Engineer: The target is arsenate reductase from Pseudomonadota, and the site is a patch of helices and loops rich in both basic and acidic side chains. The binder is an antibody Fv, numbered sequentially along each chain.

Target: MDLTLWHNPRCSKSREAGKLLADRGVAHAIRLYLKEPPSAEEVMGLANRIGRPVSEIVRTKEKAYRALGLAAADDAALAMAISETPVLLERPILDDGRRAVIGRPPEDILTLN

Starting Fv: VH: QVQLQESGPGLVKPSETLSLTCTVSGFSLSNSAVHWVRQAPGKGLEWLGVIIGLRNTAYNTPFTSRLTISVDTSKNQFSLKLSSVTAADTAVYYCARSLTTYFPHWGQGTLVTVSS VL: EIVLTQSPDFQSVTPKEKVTITCRASQSDDIYIHWYQQKPDQSPKLLIKHDSTLESGIPSRFSGSGSGTDFTLTINSLEAEDAATYYCQQSDKYPVTFGQGTKLEIK

Predicted structure:
Amino acid sequence: MDLTLWHNPRCSKSREAGKLLADRGVAHAIRLYLKEPPSAEEVMGLANRIGRPVSEIVRTKEKAYRALGLAAADDAALAMAISETPVLLERPILDDGRRAVIGRPPEDILTLN
Amino acid sequence: QVQLQESGPGLVKPSETLSLTCTVSGFSLSNSAVHWVRQAPGKGLEWLGVIIGLRNTAYNTPFTSRLTISVDTSKNQFSLKLSSVTAADTAVYYCARSLTTYFPHWGQGTLVTVSS
Amino acid sequence: EIVLTQSPDFQSVTPKEKVTITCRASQSDDIYIHWYQQKPDQSPKLLIKHDSTLESGIPSRFSGSGSGTDFTLTINSLEAEDAATYYCQQSDKYPVTFGQGTKLEIK
Repeated sequence: MDLTLWHNPRCSKSREAGKLLADRGVAHAIRLYLKEPPSAEEVMGLANRIGRPVSEIVRTKEKAYRALGLAAADDAALAMAISETPVLLERPILDDGRRAVIGRPPEDILTLN
Repeated sequence: QVQLQESGPGLVKPSETLSLTCTVSGFSLSNSAVHWVRQAPGKGLEWLGVIIGLRNTAYNTPFTSRLTISVDTSKNQFSLKLSSVTAADTAVYYCARSLTTYFPHWGQGTLVTVSS
Repeated sequence: EIVLTQSPDFQSVTPKEKVTITCRASQSDDIYIHWYQQKPDQSPKLLIKHDSTLESGIPSRFSGSGSGTDFTLTINSLEAEDAATYYCQQSDKYPVTFGQGTKLEIK
């Protein structure tokens, strides 16, 4: 399985997820999504692999969430907003291309057996 | 429809091992974080531990030496064993499933009394 | 460990009044607070997730708010059926922790 960690190195939960994988010798790629933003299509695909609506993979505490009025937005609008303002993406996410898991707490990434 | 149900003996003698089982349906244990939470009579909720993706466990600090959580996927069950019980372990025991950080799914709870 | 401290421990309230319950977290670092209602002899029931998002099927008189370390659950126009114990919870960092609970009784 080709694992990708959707990663923000400034986020403690994201660093903890990386450490969990390293401690277990689990090979993975790193997606620095703030430097390489996802497309809206990638966001929709990620939500689908997580099995949750886009509204559950958006960071509601970000200033941009309120400024853009995203509480009323549908999934397509949220996916576009995340693509344009990638700080809105919840992290970390471990993704194997078929399933994905949000690491909150970081240990939850371990549900990707 | 997601369901969790606790089962096990309601009475356990001091110094013995409390053993409970949670039977689940409507989701896969291999893809889930499932937890044990207890509540002593008249008291608040106390998290005991979690098993994540069949084999990864985390236990609350007071219980690390006495608590084992395990899974039997063939029976759709996960279990709690708490050794060396005392009267302080008398509580209603709940199993629960988390989604990310919150618990939308709980069992009904089962009262376990530790009494000589 | 993130400690959650609720206030008040107990409140006797009149129907149709507004009730506010607070939850203070010992750390403010990137956590969500979730709220549960528990009636006697019942399991906890999720009311509010992610600080302020109402769970499906929960009456709109319940709302949540907060940021940093200070979070609130509000019940607008209290009903008799709202007599229960309320808990806040986090699991952004293990161990999972709950507030000590707030018991509401109807006068």

Analyst: Every structure and binding outcome here is a computed prediction, not a measurement.

Engineer: Is VL Y32D worth synthesizing for tighter binding?

Analyst: Probably not; predicted binding is about unchanged, so the start remains the running best. This CDR-L1 tyrosine rests against target K61 and R104. Aspartate trades that packing for a salt bridge to K61, while VL D92 gains one to target K13, apparently an even exchange.

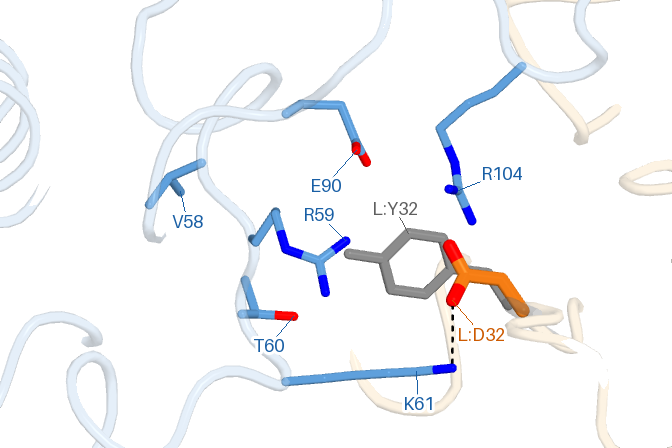
VL Y32D, old side chain gray and new orange, with target residues including K61 and R104 in blue. In every panel, a dashed line is a polar contact in that particular model; the discussion ignores those that don't recur across predictions.

Engineer: Will the target be bound less tightly after VL K93I?

Analyst: Yes, far less tightly, by prediction. The CDR-L3 lysine only grazes target P105, and the variant has no reliable pose, so the contacts don't explain the loss.

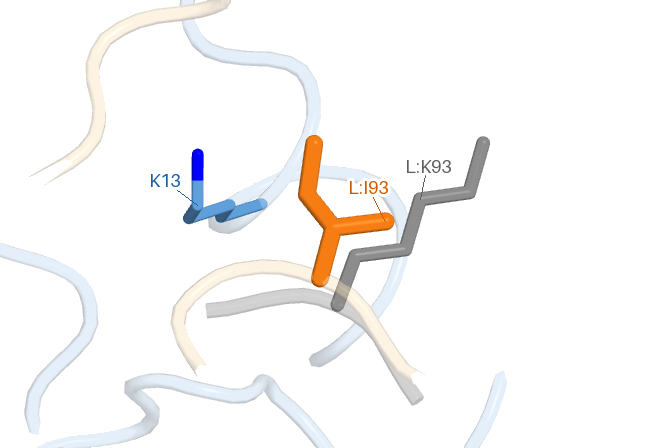
VL K93I with target K13.

Engineer: How does VH A58K affect recognition?

Analyst: Predicted recognition improves, making this the running best. Alanine at this CDR-H2 position has no lasting contact. Lysine lies against target E107 and forms a salt bridge, so its reach and positive charge probably supply the gain.

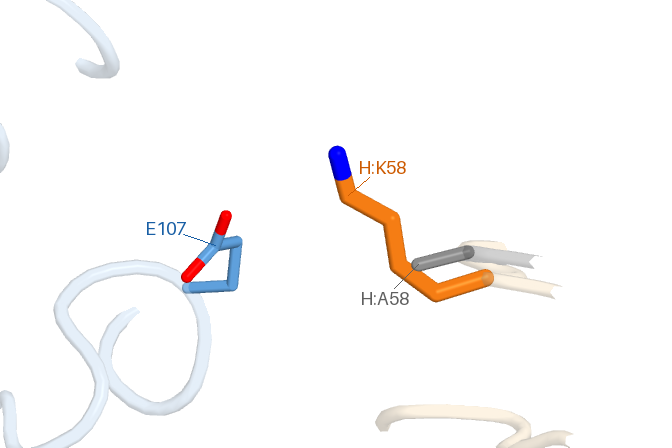
VH A58K with target E107.

Engineer: Would one anticipate weaker binding from VH I52G + VL D30I + VL D51Y?

Analyst: Yes, much weaker binding is expected, with no dependable pose. In the running best, VH I52 sits against target E107 and L110, VL D30 pairs with target K13, R59, R91 and R104, and VL D51 in CDR-L2 pairs with target K61. Removing both bulk and negative charge probably hurts, but no single swap can be blamed.

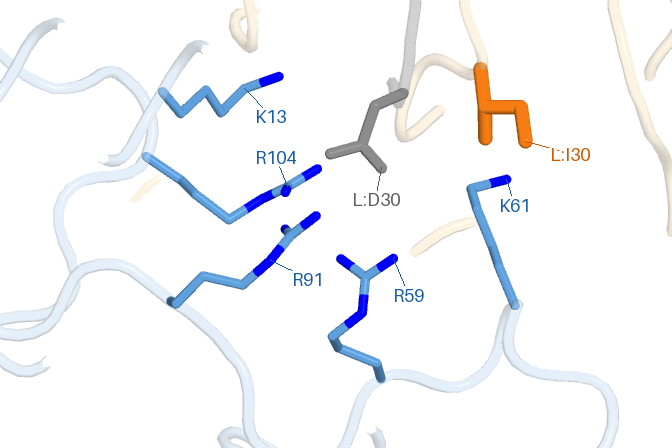
VL D30I laid onto the earlier design's pose, with target K13, R59, R91 and R104.

Engineer: Choose a label for VH G53S + VL S91V + VL D92F: beneficial, detrimental or neutral.

Analyst: Strongly detrimental in the prediction, and the binder cannot be placed with confidence. VH G53 and VL S91 only brush the target, whereas VL D92 in CDR-L3 touches target K13 and forms a salt bridge with R104. Phenylalanine cannot keep that bridge, though its share of the loss is unknown.

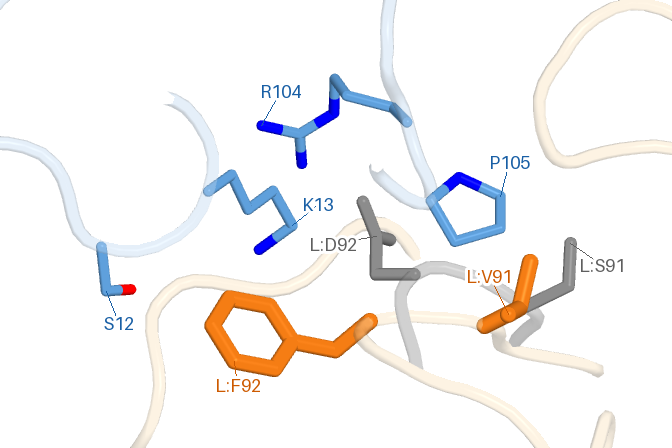
VL S91V + VL D92F laid onto the earlier design's pose, with target K13, R104 and P105.

Engineer: Is VH I52Y + VH K58R + VL K49W worth making?

Analyst: No, it is predicted to bind worse. VH Y52 still meets target E107 and L110, and VH R58 keeps the E107 salt bridge but loses the packing. In the VL framework, tryptophan removes a like charge near target R52 but replaces the bridge to target E56 with simple contact. The step doesn't separate these effects.

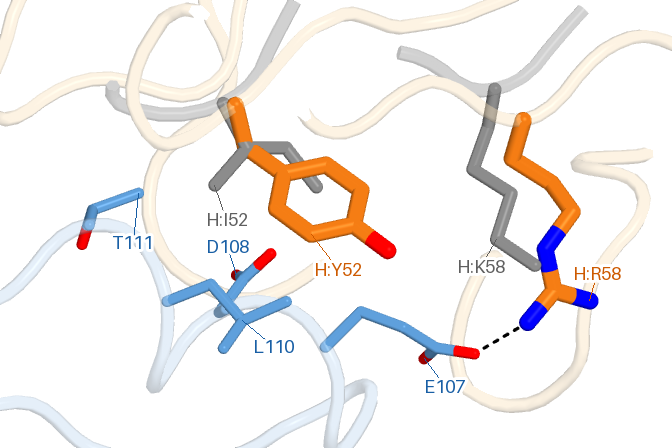
VH I52Y + VH K58R with target E107, D108, L110 and T111.

Engineer: Will VL D30E loosen binding?

Analyst: Yes, modelled binding is weaker. Glutamate keeps the salt bridges to target R59 and R91, loses those to K13 and R104, and comes near the negative E90. With charge unchanged, the longer side chain seems to fit this basic cluster less well.

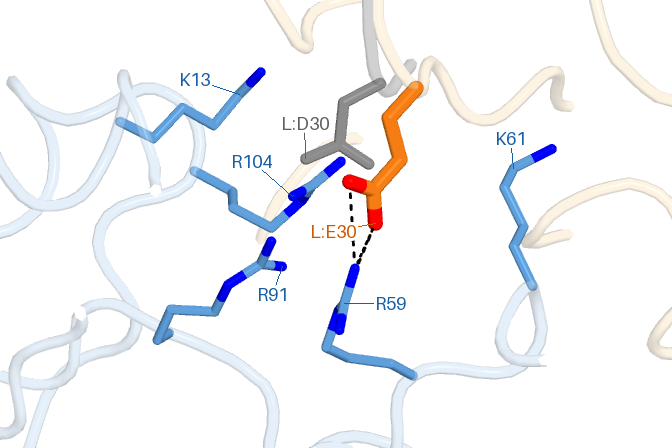
VL D30E with target K13, R59, R91 and R104.

Engineer: What does VL Y32E do to recognition?

Analyst: Recognition is predicted to suffer. The packing against target K61 and R104 goes, and glutamate hardly meets K61, apparently missing the compensation that aspartate finds. VH Y102 also loses its hydrogen bond to target E56.

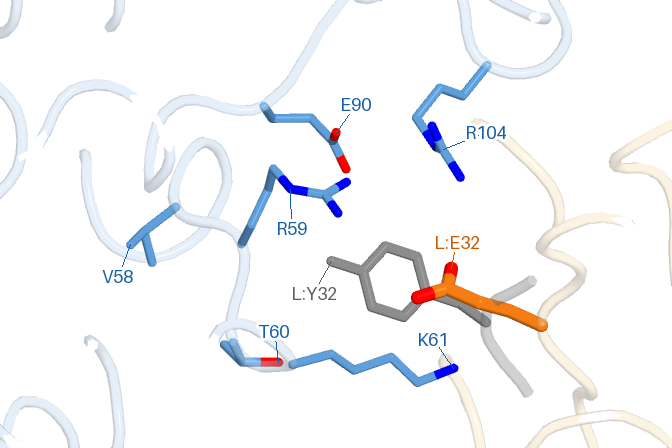
VL Y32E with target K61, E90 and R104.

Engineer: Should I expect VH K58V + VH T100R + VH T101Q to bind less well than the running best?

Analyst: Yes, far weaker binding is expected, and no trustworthy pose emerges. Valine cannot form the salt bridge to target E107, and the CDR-H3 threonines that lie against target I102 and R104 give way to longer side chains. Any of these could contribute.

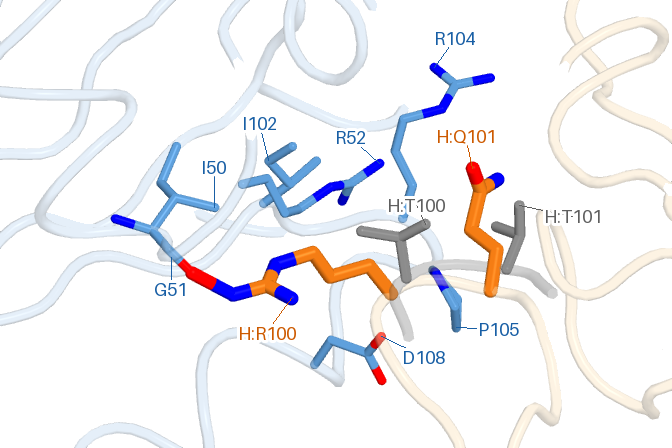
VH T100R + VH T101Q with target R52, I102 and R104.

Engineer: Which label fits VH T100R alone?

Analyst: Detrimental, as computed, though less so than the triple swap. Arginine keeps the contact with target I102 and adds a hydrogen bond to the E56 backbone and a salt bridge to E90. It also approaches target R104, and that repulsion may outweigh the additions.

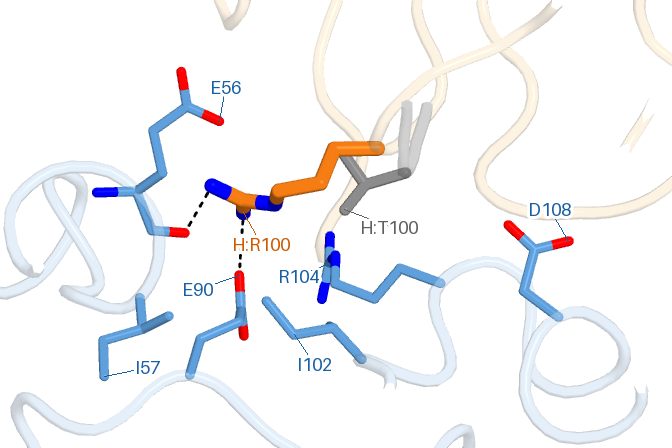
VH T100R with target E56, E90, I102 and R104.

Engineer: Is VH S30K + VH A33L + VH F103L worth synthesizing?

Analyst: Likely yes; predicted binding improves, and this becomes the running best. In CDR-H1, L33 settles against target D108 and T111, which alanine scarcely reaches, while position 30 loses its backbone hydrogen bond to target N113. Position 103 in CDR-H3 has no stable contact either way. VH I52 gains contact with target D108, and VH T100 loses target I102. Better filling by L33 is plausible, but the swaps share the credit.

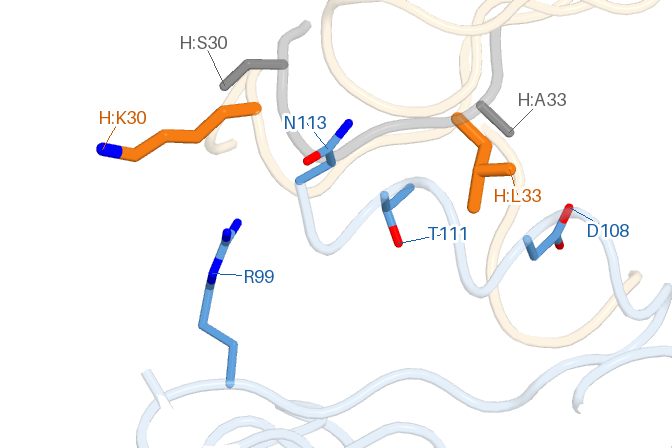
VH S30K + VH A33L with target R99, D108, T111 and N113.

Engineer: Will the target be held less tightly after VH N56Q?

Analyst: Yes, much less tightly in the prediction. This CDR-H2 residue still touches target L110, but VH L33 loses target T111, and VH I52 loses target E107 and D108. The longer amide may disturb the surrounding packing.

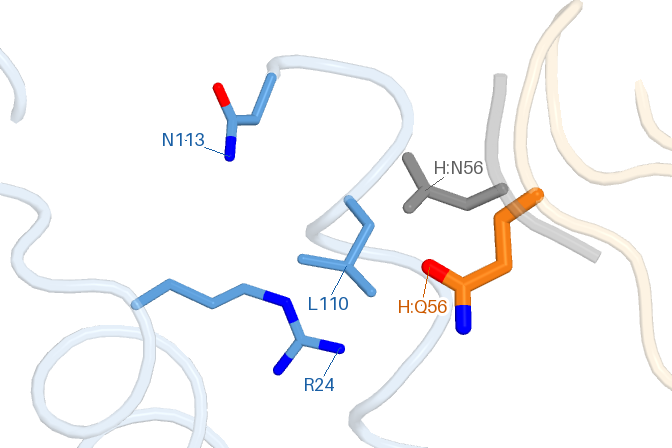
VH N56Q with target R24, L110 and N113.

Engineer: Can you help me understand the effect of VH R55T + VH Y102M + VL D30Y on recognition?

Analyst: Predicted recognition suffers greatly, leaving the pose uncertain. VH R55 only skims target N113, but VH Y102 in CDR-H3 hydrogen-bonds to target R52 and E56, and VL D30 pairs with the basic cluster. Losing the hydroxyl and the carboxylate together is a likely cause.

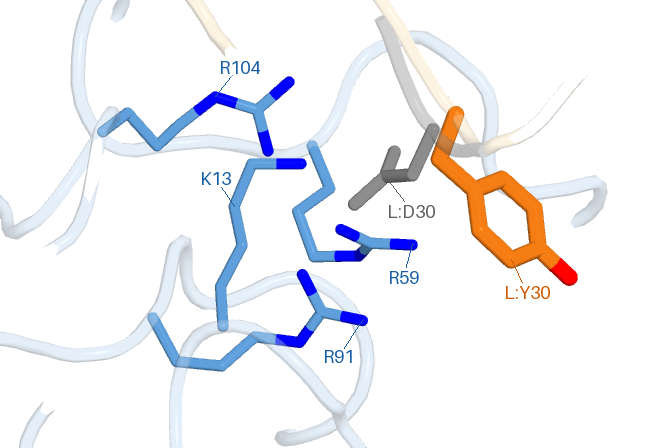
VL D30Y laid onto the earlier design's pose, with target K13, R59, R91 and R104.

Engineer: Would one anticipate weaker binding from VL I31S?

Analyst: Yes, a large drop is predicted. The backbone hydrogen bond from this CDR-L1 position to target K61 survives, VL Y32 loses its packing against target R104, and VH N56 gains a hydrogen bond to target R24. Isoleucine may brace the loop, but these contacts don't account for so large a drop.

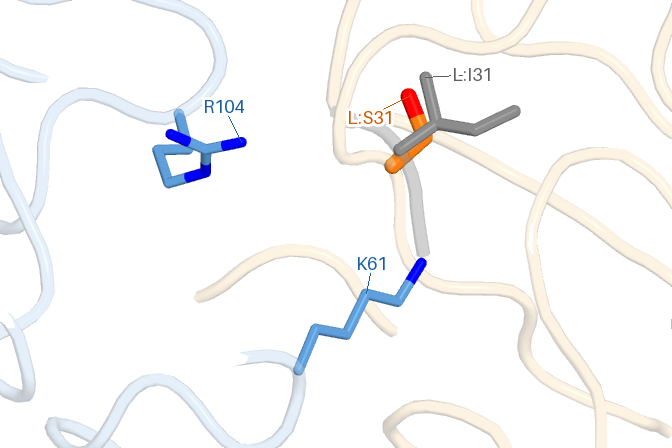
VL I31S with target K61 and R104.

Engineer: Is VH S98K beneficial, detrimental or neutral?

Analyst: Beneficial, by prediction, so it joins the running best. The CDR-H3 serine makes no persistent contact, whereas lysine forms a salt bridge with target D108 and a hydrogen bond to the R104 backbone. VH T100 now lies against target E56 and I102, and VL Y32 bonds to target E90, although VH L33 loses target T111. Again, a long positive side chain seems to suit the acidic helix.

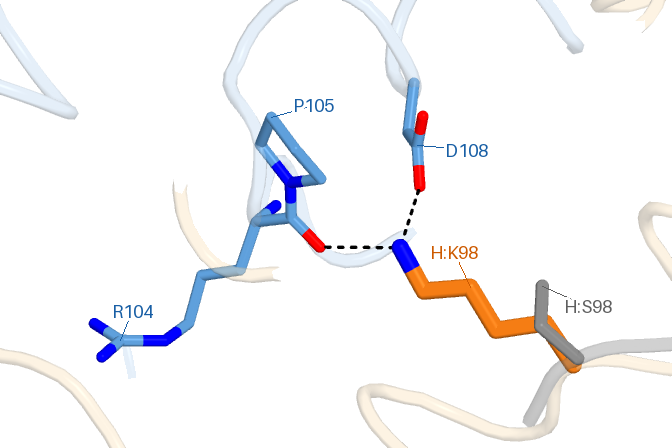
VH S98K with target R104, P105 and D108.

Engineer: Is VL Y32N worth making for tighter binding?

Analyst: Probably not; computed binding is about the same, and tyrosine stays. Asparagine gives up packing against target K61 and R104 and hydrogen bonds to T60 and E90, but hydrogen-bonds to K61. Taken with aspartate and glutamate, this suggests that a steady K61 contact matters more than the ring.

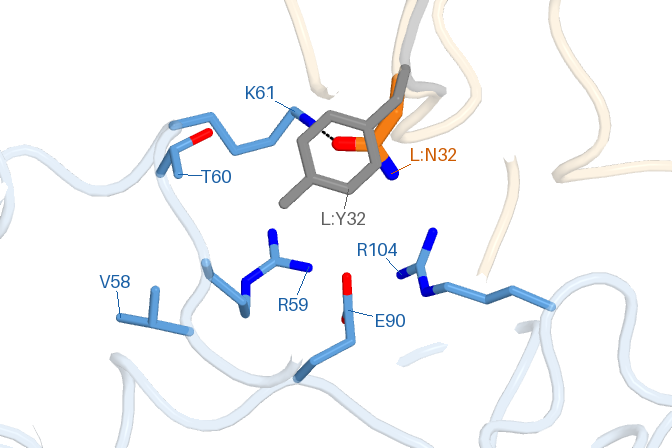
VL Y32N with target T60, K61, E90 and R104.

Engineer: Will binding be less tight after VL D30A?

Analyst: Yes, it is predicted to weaken. Alanine keeps the backbone hydrogen bond to target R104 but loses the one to K13 and the salt bridges to R59, R91 and R104. VH L99 and T100 lose packing too. Together with the glutamate result, this suggests that both charge and length matter here.

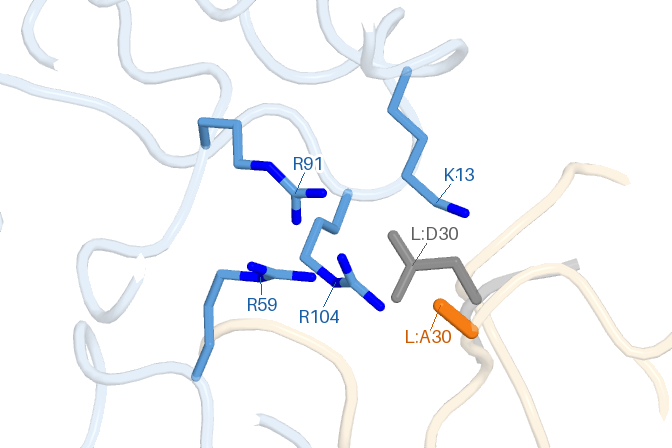
VL D30A with target K13, R59, R91 and R104.

Engineer: Which design is best overall?

Analyst: The one carrying VH S30K + A33L + A58K + S98K + F103L, with VL unchanged. It is predicted to bind far better than the start, with a confidently modelled interface.

Its sequence: VH: QVQLQESGPGLVKPSETLSLTCTVSGFSLKNSLVHWVRQAPGKGLEWLGVIIGLRNTKYNTPFTSRLTISVDTSKNQFSLKLSSVTAADTAVYYCARKLTTYLPHWGQGTLVTVSS VL: EIVLTQSPDFQSVTPKEKVTITCRASQSDDIYIHWYQQKPDQSPKLLIKHDSTLESGIPSRFSGSGSGTDFTLTINSLEAEDAATYYCQQSDKYPVTFGQGTKLEIK

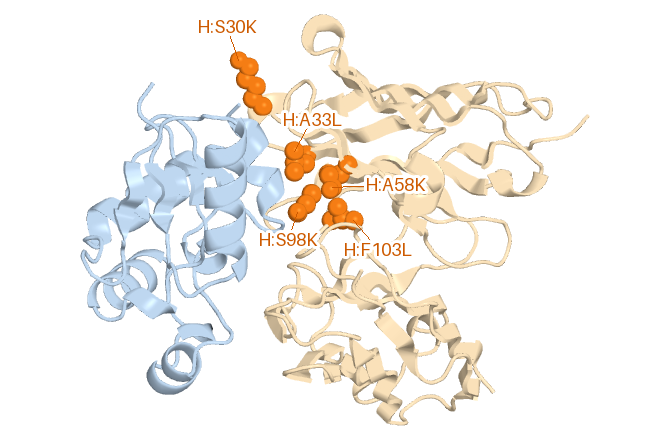
The whole final complex, target pale blue and binder pale orange, with side chains that differ from the start as orange spheres.

Engineer: What does this target want from a binder?

Analyst: The predictions favor charges matched patch by patch. The target's basic residues take short acids: VL D30 against R59, R91 and R104, VL D92 against R104, and VL D51 against K61. Its acids take lysines: VH K58 at E107, VH K98 at D108 and VL K49 at E56.

They also favor close packing along the target helix from E107 to T111, supplied by aliphatic VH L33 and I52, compact VH N56 and aromatic VL Y94. In CDR-H3, threonines at 100 and 101 fit against target I102 and R104, and Y102 hydrogen-bonds to target R52 and E56. VL position 32 tolerates tyrosine, aspartate or asparagine, all of which engage target K61.

The predictions argue against lengthening or neutralizing VL D30, lengthening VH N56, and placing glutamate at VL 32 or arginine at VH 100. They also favor keeping VL I31 and K93, where the swaps cost far more than the direct contacts would suggest.